The starting design was a 123-residue nanobody set against a largely helical surface of a 4'-phosphopantetheinyl transferase domain-containing protein from Mycoplasmatota. All structures and outcomes described here were predicted by computation, and none was checked by experiment.

Target sequence: MIGVDLAKISRFANLTDAFIQRFLHLEEYEIYQNITNEKQKQIFLAKIWAIKEAIFKSDNSYSHFDQVKLDITDKGVKHPNFWISISHEEDFLVAFVMKKE

Starting nanobody: EVQLVESGGGLVKPGGSLRLSCAASGKTSGFLIMAWFRQAPGKEREFVSAITLFFGTNYADSVKGRFTISRDNAKNSLYLQMNSLRAEDTAVYYCAAQGKSLGRSLADTMDYWGQGTLVTVSS

A model of the two together, with the target as the first chain:
């Protein structure tokens, strides 16, 4: 199954902390809290949301976004059950996921 | 207390259209996922469609291209536009919203359910 999501990065400005915690896994939230640049915060949130929405579109069992743990490294974002590809240009970010096996 | 109330059900001929509405009231902070389920007489409840807070949608194969889910976050309302209705669409339709419960199915995560609205598609 394949999922794709397009996110507008600027939509992720001004989100409440309560909403952010509803879609970030605890470990992702800890990373988020250490980001100081406002634009980088928006890009981070848009990226995680787009990936999780794409995953949900491909498999509805991944419906609690805060329980979906993404492995975030300087080499990219990974999940044990999905291939993930991300691209962004200006204010838009696209996430593409494909379920492994 | 969160309450979900469906409306818009009724009797319609095959090929017709109906629009279901669901109003959420009480303590609501925007549900991450809202969904429609349906249950026909003698059958298990089945998934129809879901929509996320930022409007990602998912549909059961049996309704794709005929049904459109939407939501109005300002009004805390959920909608289902049903076109090209068929006899097999006859069911009680339930509005549901995700809470904190965990589970493997989307339905198991739905802590809030409406009472349902009957849709009958018949000549």

Residues are numbered sequentially along each chain, not by an antibody scheme. In the binder's CDR1, the G30 backbone hydrogen-bonded to target R22, L32 lay against target W49 and F65, and I33 met target F56 and S63. In CDR2, T52, L53 and F54 covered an aromatic-rich patch around target W49, while T52 and the G56 backbone bonded to target E53, and N58 to target N60. In CDR3, Q98 bonded to target S63 and joined S101, L102 and T109 around target H64, while L106 rested on target F56. Each step edited the best design so far, called the baseline, and was compared with it.

## Step 1: L53->I

Binder L53, in CDR2, lay against target F19. Replacing it with isoleucine was computed to be favorable, and the variant became the baseline. I53 kept that contact and also reached target W49, while the binder's F54 backbone gained a hydrogen bond to target R11. The different branching probably fitted this aromatic surface more closely.

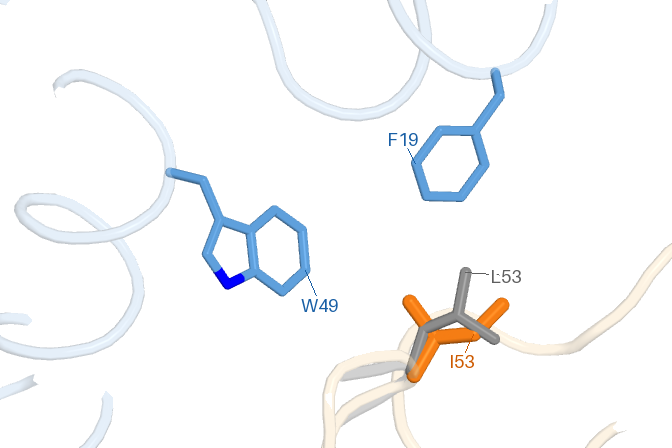
Binder edit L53->I, with the old side chain in gray, the new one in orange, and target F19 and W49 in blue. In every panel, a dashed line is a polar contact in that particular model; some don't hold up in repeat predictions, and the text doesn't count them.

## Step 2: L32->I + I53->F

In the new baseline, binder L32 touched target F19, W49 and F65, and binder I53 shared F19 and W49. The paired edit was computed to be favorable and was carried forward. I32 added target R22, F53 kept the same partners, and binder S29 gained a hydrogen bond to R22, although the backbone bond to target R11 was lost. Aromatic packing by F53 or closer engagement of CDR1 could account for the gain, but neither edit was tested alone.

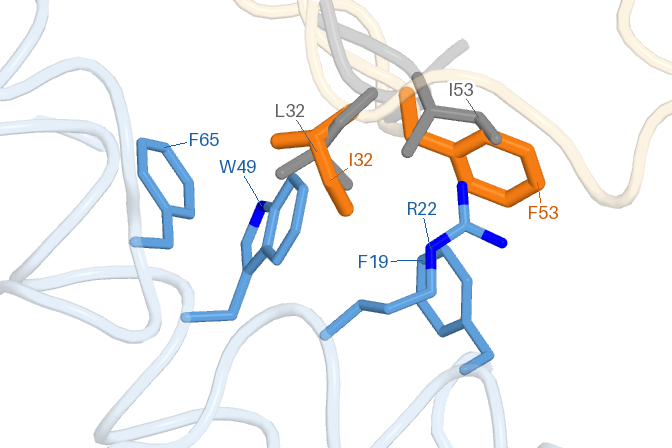
Binder edits L32->I + I53->F beside target F19, R22, W49 and F65.

## Step 3: F53->W + Q98->Y

Binder F53 contacted target F19 and W49, while Q98 in CDR3 hydrogen-bonded to the backbone and side chain of target S63 and leaned on H64. Enlarging both was computed to be strongly unfavorable. The complex could no longer be modelled reliably. Crowding was a plausible cause, though this step could not assign it to either position.

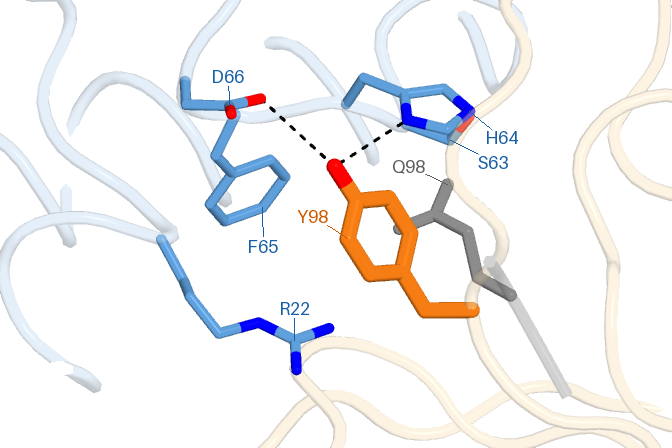
The binder's Q98->Y edit near target R22, S63, H64, F65 and D66.

## Step 4: Q98->S

Binder Q98, the partner of target S63 and H64, was shortened to serine. The result was computed to be highly unfavorable. S98 bonded to the S63 backbone but not its side chain. Binder S101 shifted from target H64 to D66 and Q67, and the binder's T109 backbone bonded to S63, while binder L102 and L106 left target H64 and F56, respectively. Glutamine's reach apparently helped to position the whole loop.

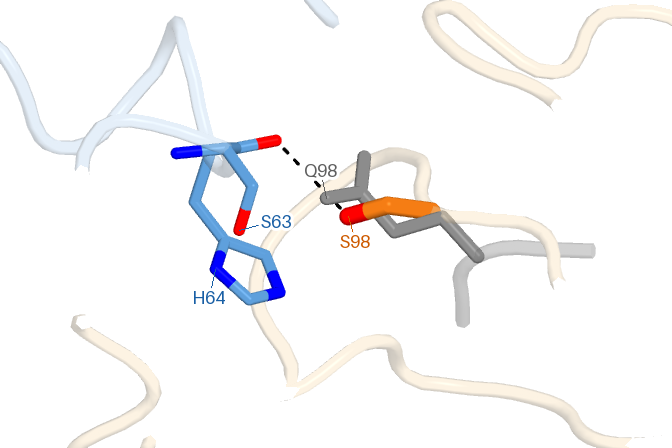
Binder edit Q98->S with target S63 and H64.

## Step 5: Q98->Y

Tyrosine next replaced binder Q98, at target S63 and H64, with no accompanying edit. This was computed to be strongly unfavorable, and no dependable binding mode emerged. The ring probably could not reproduce the amide's hydrogen bonding in the space available. This edit was enough to explain step 3, leaving the effect of binder W53 unknown.

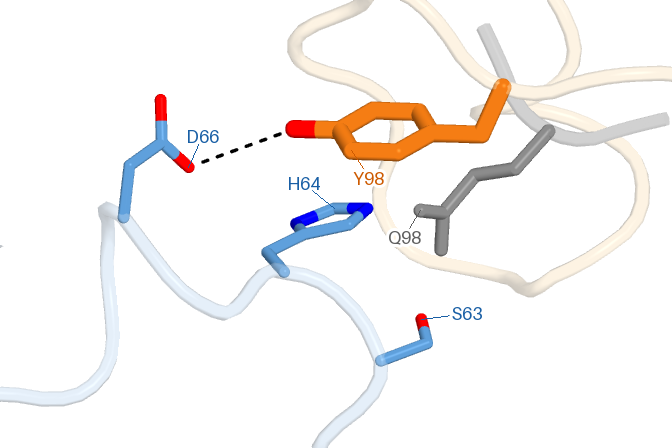
Binder edit Q98->Y alongside target S63, H64 and D66.

## Step 6: K100->R + L102->G

In CDR3, K100 only grazed target H64, whereas L102 was packed against it. Together, the edits were computed to be about neutral, and the baseline was retained. R100 and G102 each made only marginal contact with H64. The leucine's packing therefore seemed dispensable, unless the arginine offset its loss.

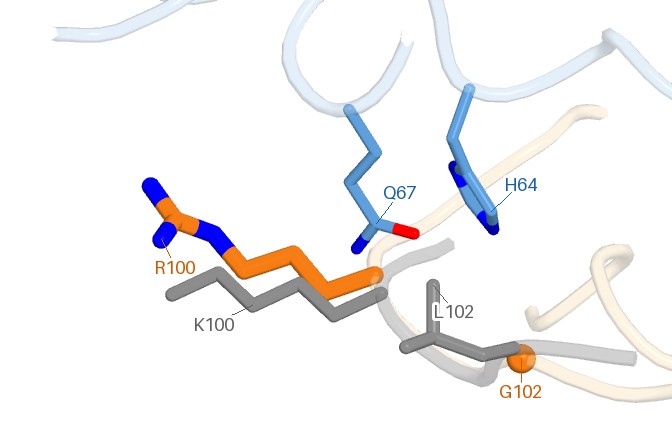
Binder edits K100->R + L102->G near target H64 and Q67.

## Step 7: F54->I

Binder F54 sat among target R11, F12 and W49. Its exchange for isoleucine was computed to be unfavorable by a wide margin. The nanobody's placement became uncertain, so no new contacts could be assigned. A shorter, beta-branched side chain presumably could not fill the space taken by the flat ring, despite being hydrophobic.

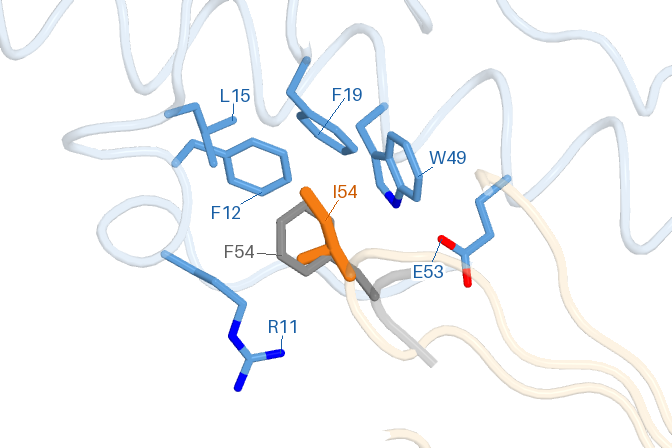
Binder edit F54->I amid target R11, F12, L15, F19, W49 and E53.

## Step 8: G30->D + F54->I

Binder G30, whose backbone bonded to target R22, became aspartate, and isoleucine again replaced F54 at target R11, F12 and W49. The combination was computed to be strongly unfavorable and gave no trustworthy complex. Aspartate might in principle pair with R22, but it did not make up for losing the ring, and its own effect remained unresolved.

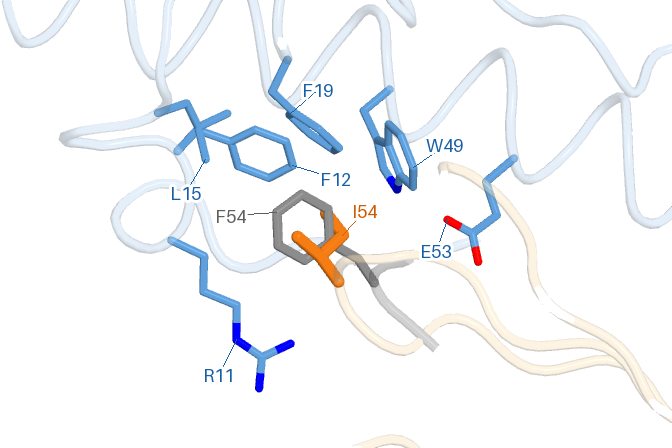
The binder's F54->I edit from this pair, with target R11, F12, L15, F19, W49 and E53.

## Step 9: G99->S

Binder G99, in CDR3, made only passing contact with target H64. Serine here was computed to be highly unfavorable. S99 brushed target R22 instead, a difference too small to explain the result. The loop may have needed a backbone conformation that glycine adopts more easily.

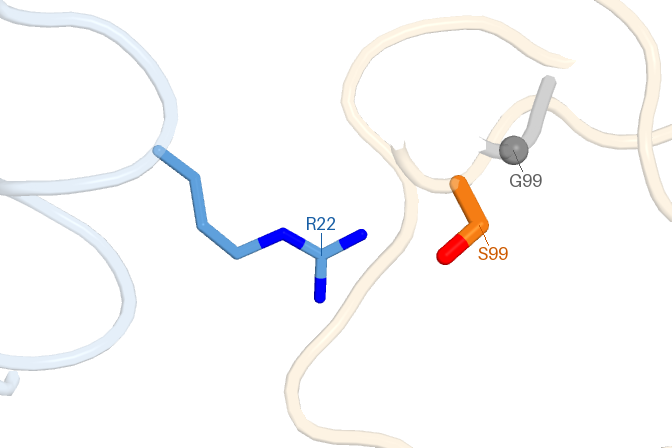
Binder edit G99->S and target R22.

## Step 10: F54->M

Methionine was substituted for binder F54, the ring lying against target R11, F12 and W49. The edit was computed to be unfavorable, though less so than isoleucine. M54 kept target F12 and W49 and reached L15, but lost R11. A flexible, unbranched chain probably adapted to the site without fully replacing an aromatic face.

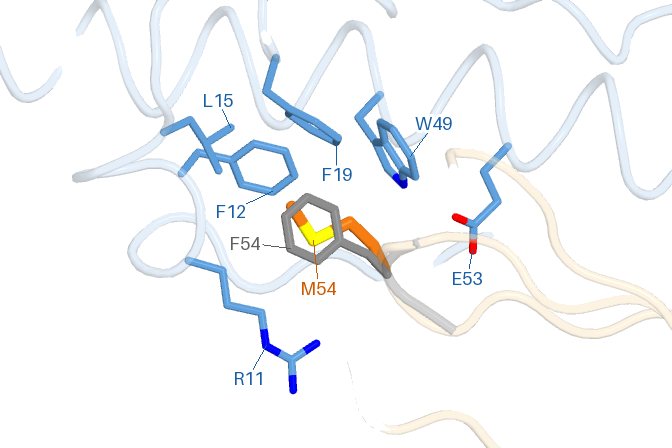
Binder edit F54->M among target R11, F12, L15, F19, W49 and E53.

## Step 11: T109->L

Binder T109, late in CDR3, rested against target H64. A change to leucine was computed to be strongly unfavorable, leaving the arrangement of the complex in doubt. The larger side chain may have crowded the residues around H64, or the threonine hydroxyl may have supported the loop.

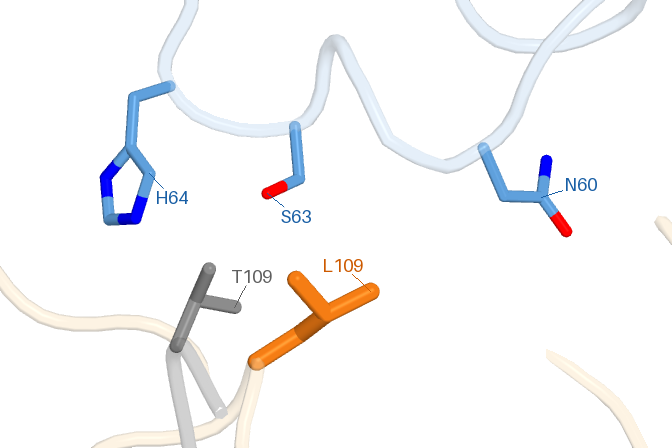
Binder edit T109->L near target N60, S63 and H64.

## Step 12: T52->R + G56->R

Binder T52 fitted against target W49, E53 and F56, and both it and the binder's G56 backbone hydrogen-bonded to E53. Arginine at both positions was computed to be very unfavorable. No reliable interface was obtained. Bulk at these close-fitting sites probably outweighed any attraction to the glutamate, although the edits' separate effects were unknown.

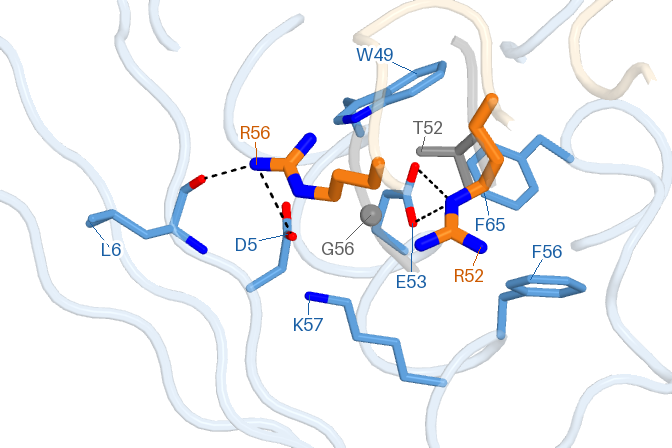
Binder edits T52->R + G56->R with target residues including W49, E53, F56 and K57.

## Step 13: K100->Y

Binder K100, at the fringe of target H64, was changed to tyrosine. The computed outcome was essentially unchanged, and the edit was not kept. Y100 lay against target R22 without evident benefit. Taken with step 6, this suggested a tolerant position where an added contact need not improve the design.

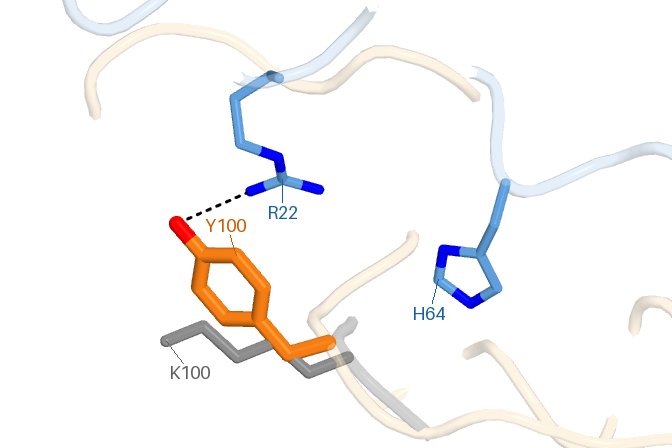
Binder edit K100->Y beside target R22 and H64.

## Step 14: G103->Q

Binder G103 had no persistent contact with the target. Introducing glutamine was computed to be strongly unfavorable. Q103 scarcely reached target H64, while binder Q98 lost its bond to the target S63 side chain and binder L102 came away from H64. The glycine probably mattered indirectly, by allowing the loop shape that placed its neighbors.

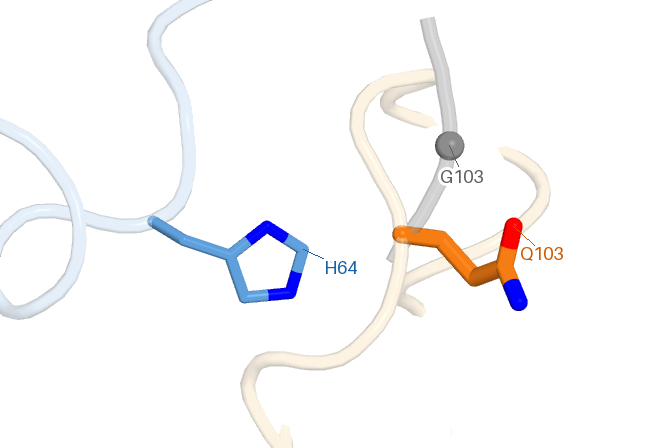
Binder edit G103->Q with target H64.

## Step 15: N58->S

Binder N58, in CDR2, hydrogen-bonded to target N60. Shortening it to serine was computed to be favorable, and this variant became the baseline. S58 bonded to the same residue, so the contacts did not explain the gain. A smaller side chain may have made the bond with less strain.

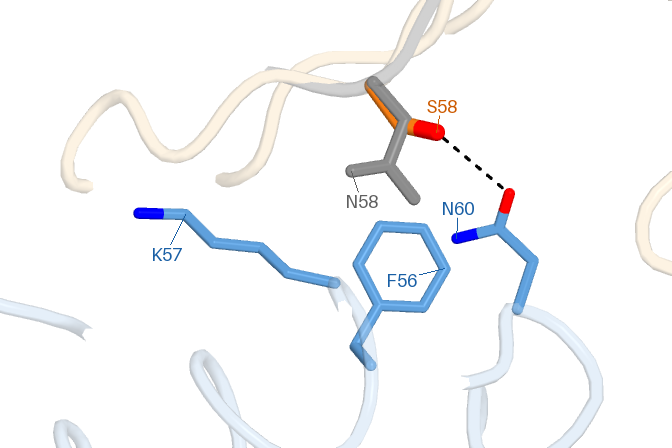
Binder edit N58->S near target F56, K57 and N60.

## Step 16: R104->G

Binder R104, in CDR3, only skimmed target S61. Removing its side chain was computed to be roughly neutral, and the baseline stood. G104 had similarly faint contact with S61, suggesting that neither the charge nor the length of arginine contributed much.

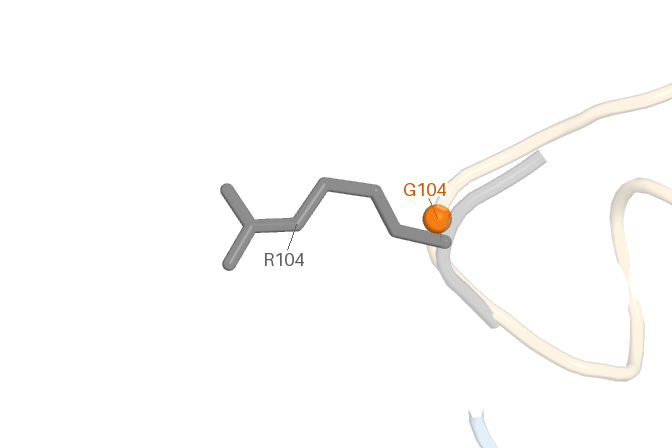
Binder edit R104->G, with no target residue near enough to be drawn.

## Step 17: Q98->H

Histidine replaced binder Q98, which still bonded to target S63 and leaned on H64. The substitution was computed to be strongly unfavorable. H98 contacted both residues and kept the bond to the S63 backbone, but, like serine, lost the bond to its side chain. Packing apparently could not stand in for the geometry of the glutamine amide.

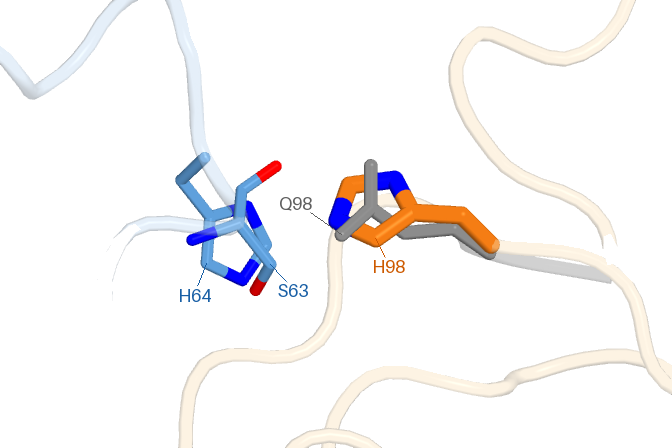
Binder edit Q98->H against target S63 and H64.

## The resulting design and the target's preferences

The best design was the baseline from step 15, which differed from the start by L32->I + L53->F + N58->S. It was computed to be far more favorable than the start, and its interface was predicted with confidence.

Final nanobody: EVQLVESGGGLVKPGGSLRLSCAASGKTSGFIIMAWFRQAPGKEREFVSAITFFFGTSYADSVKGRFTISRDNAKNSLYLQMNSLRAEDTAVYYCAAQGKSLGRSLADTMDYWGQGTLVTVSS

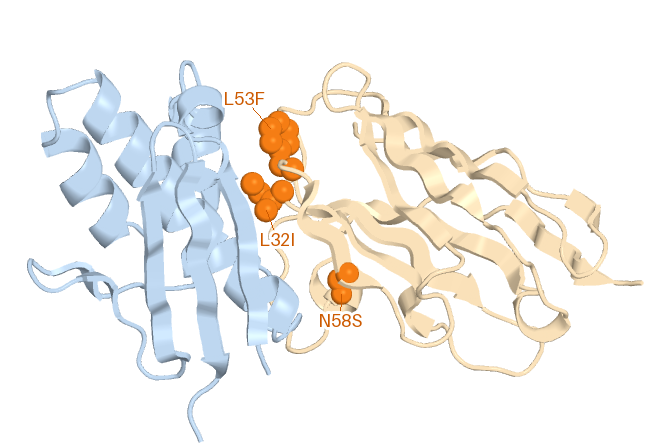
The final complex, with the target in pale blue, the binder in pale orange and the side chains that differ from the start as orange spheres.

The predictions favored hydrophobic cover over target F19 and W49, supplied by binder I32 and F53 in combination. At binder position 54 they favored phenylalanine, finally lying against target R11, F12, L15 and W49, over methionine and especially isoleucine. Compact residues suited the polar contacts nearby: binder T52 and G56 at target E53, binder S58 at target N60, and binder S29 and G30 at target R22.

At target S63 and H64, the predictions favored glutamine at binder position 98, threonine at 109, and glycines at 99 and 103, which probably preserved the shape of CDR3. Binder positions 100, 102 and 104 tolerated the edits tried but offered no gain. The changes to avoid, on this computed evidence, were replacing Q98 or the F54 ring, enlarging G99, G103 or T109, and placing arginines together at 52 and 56.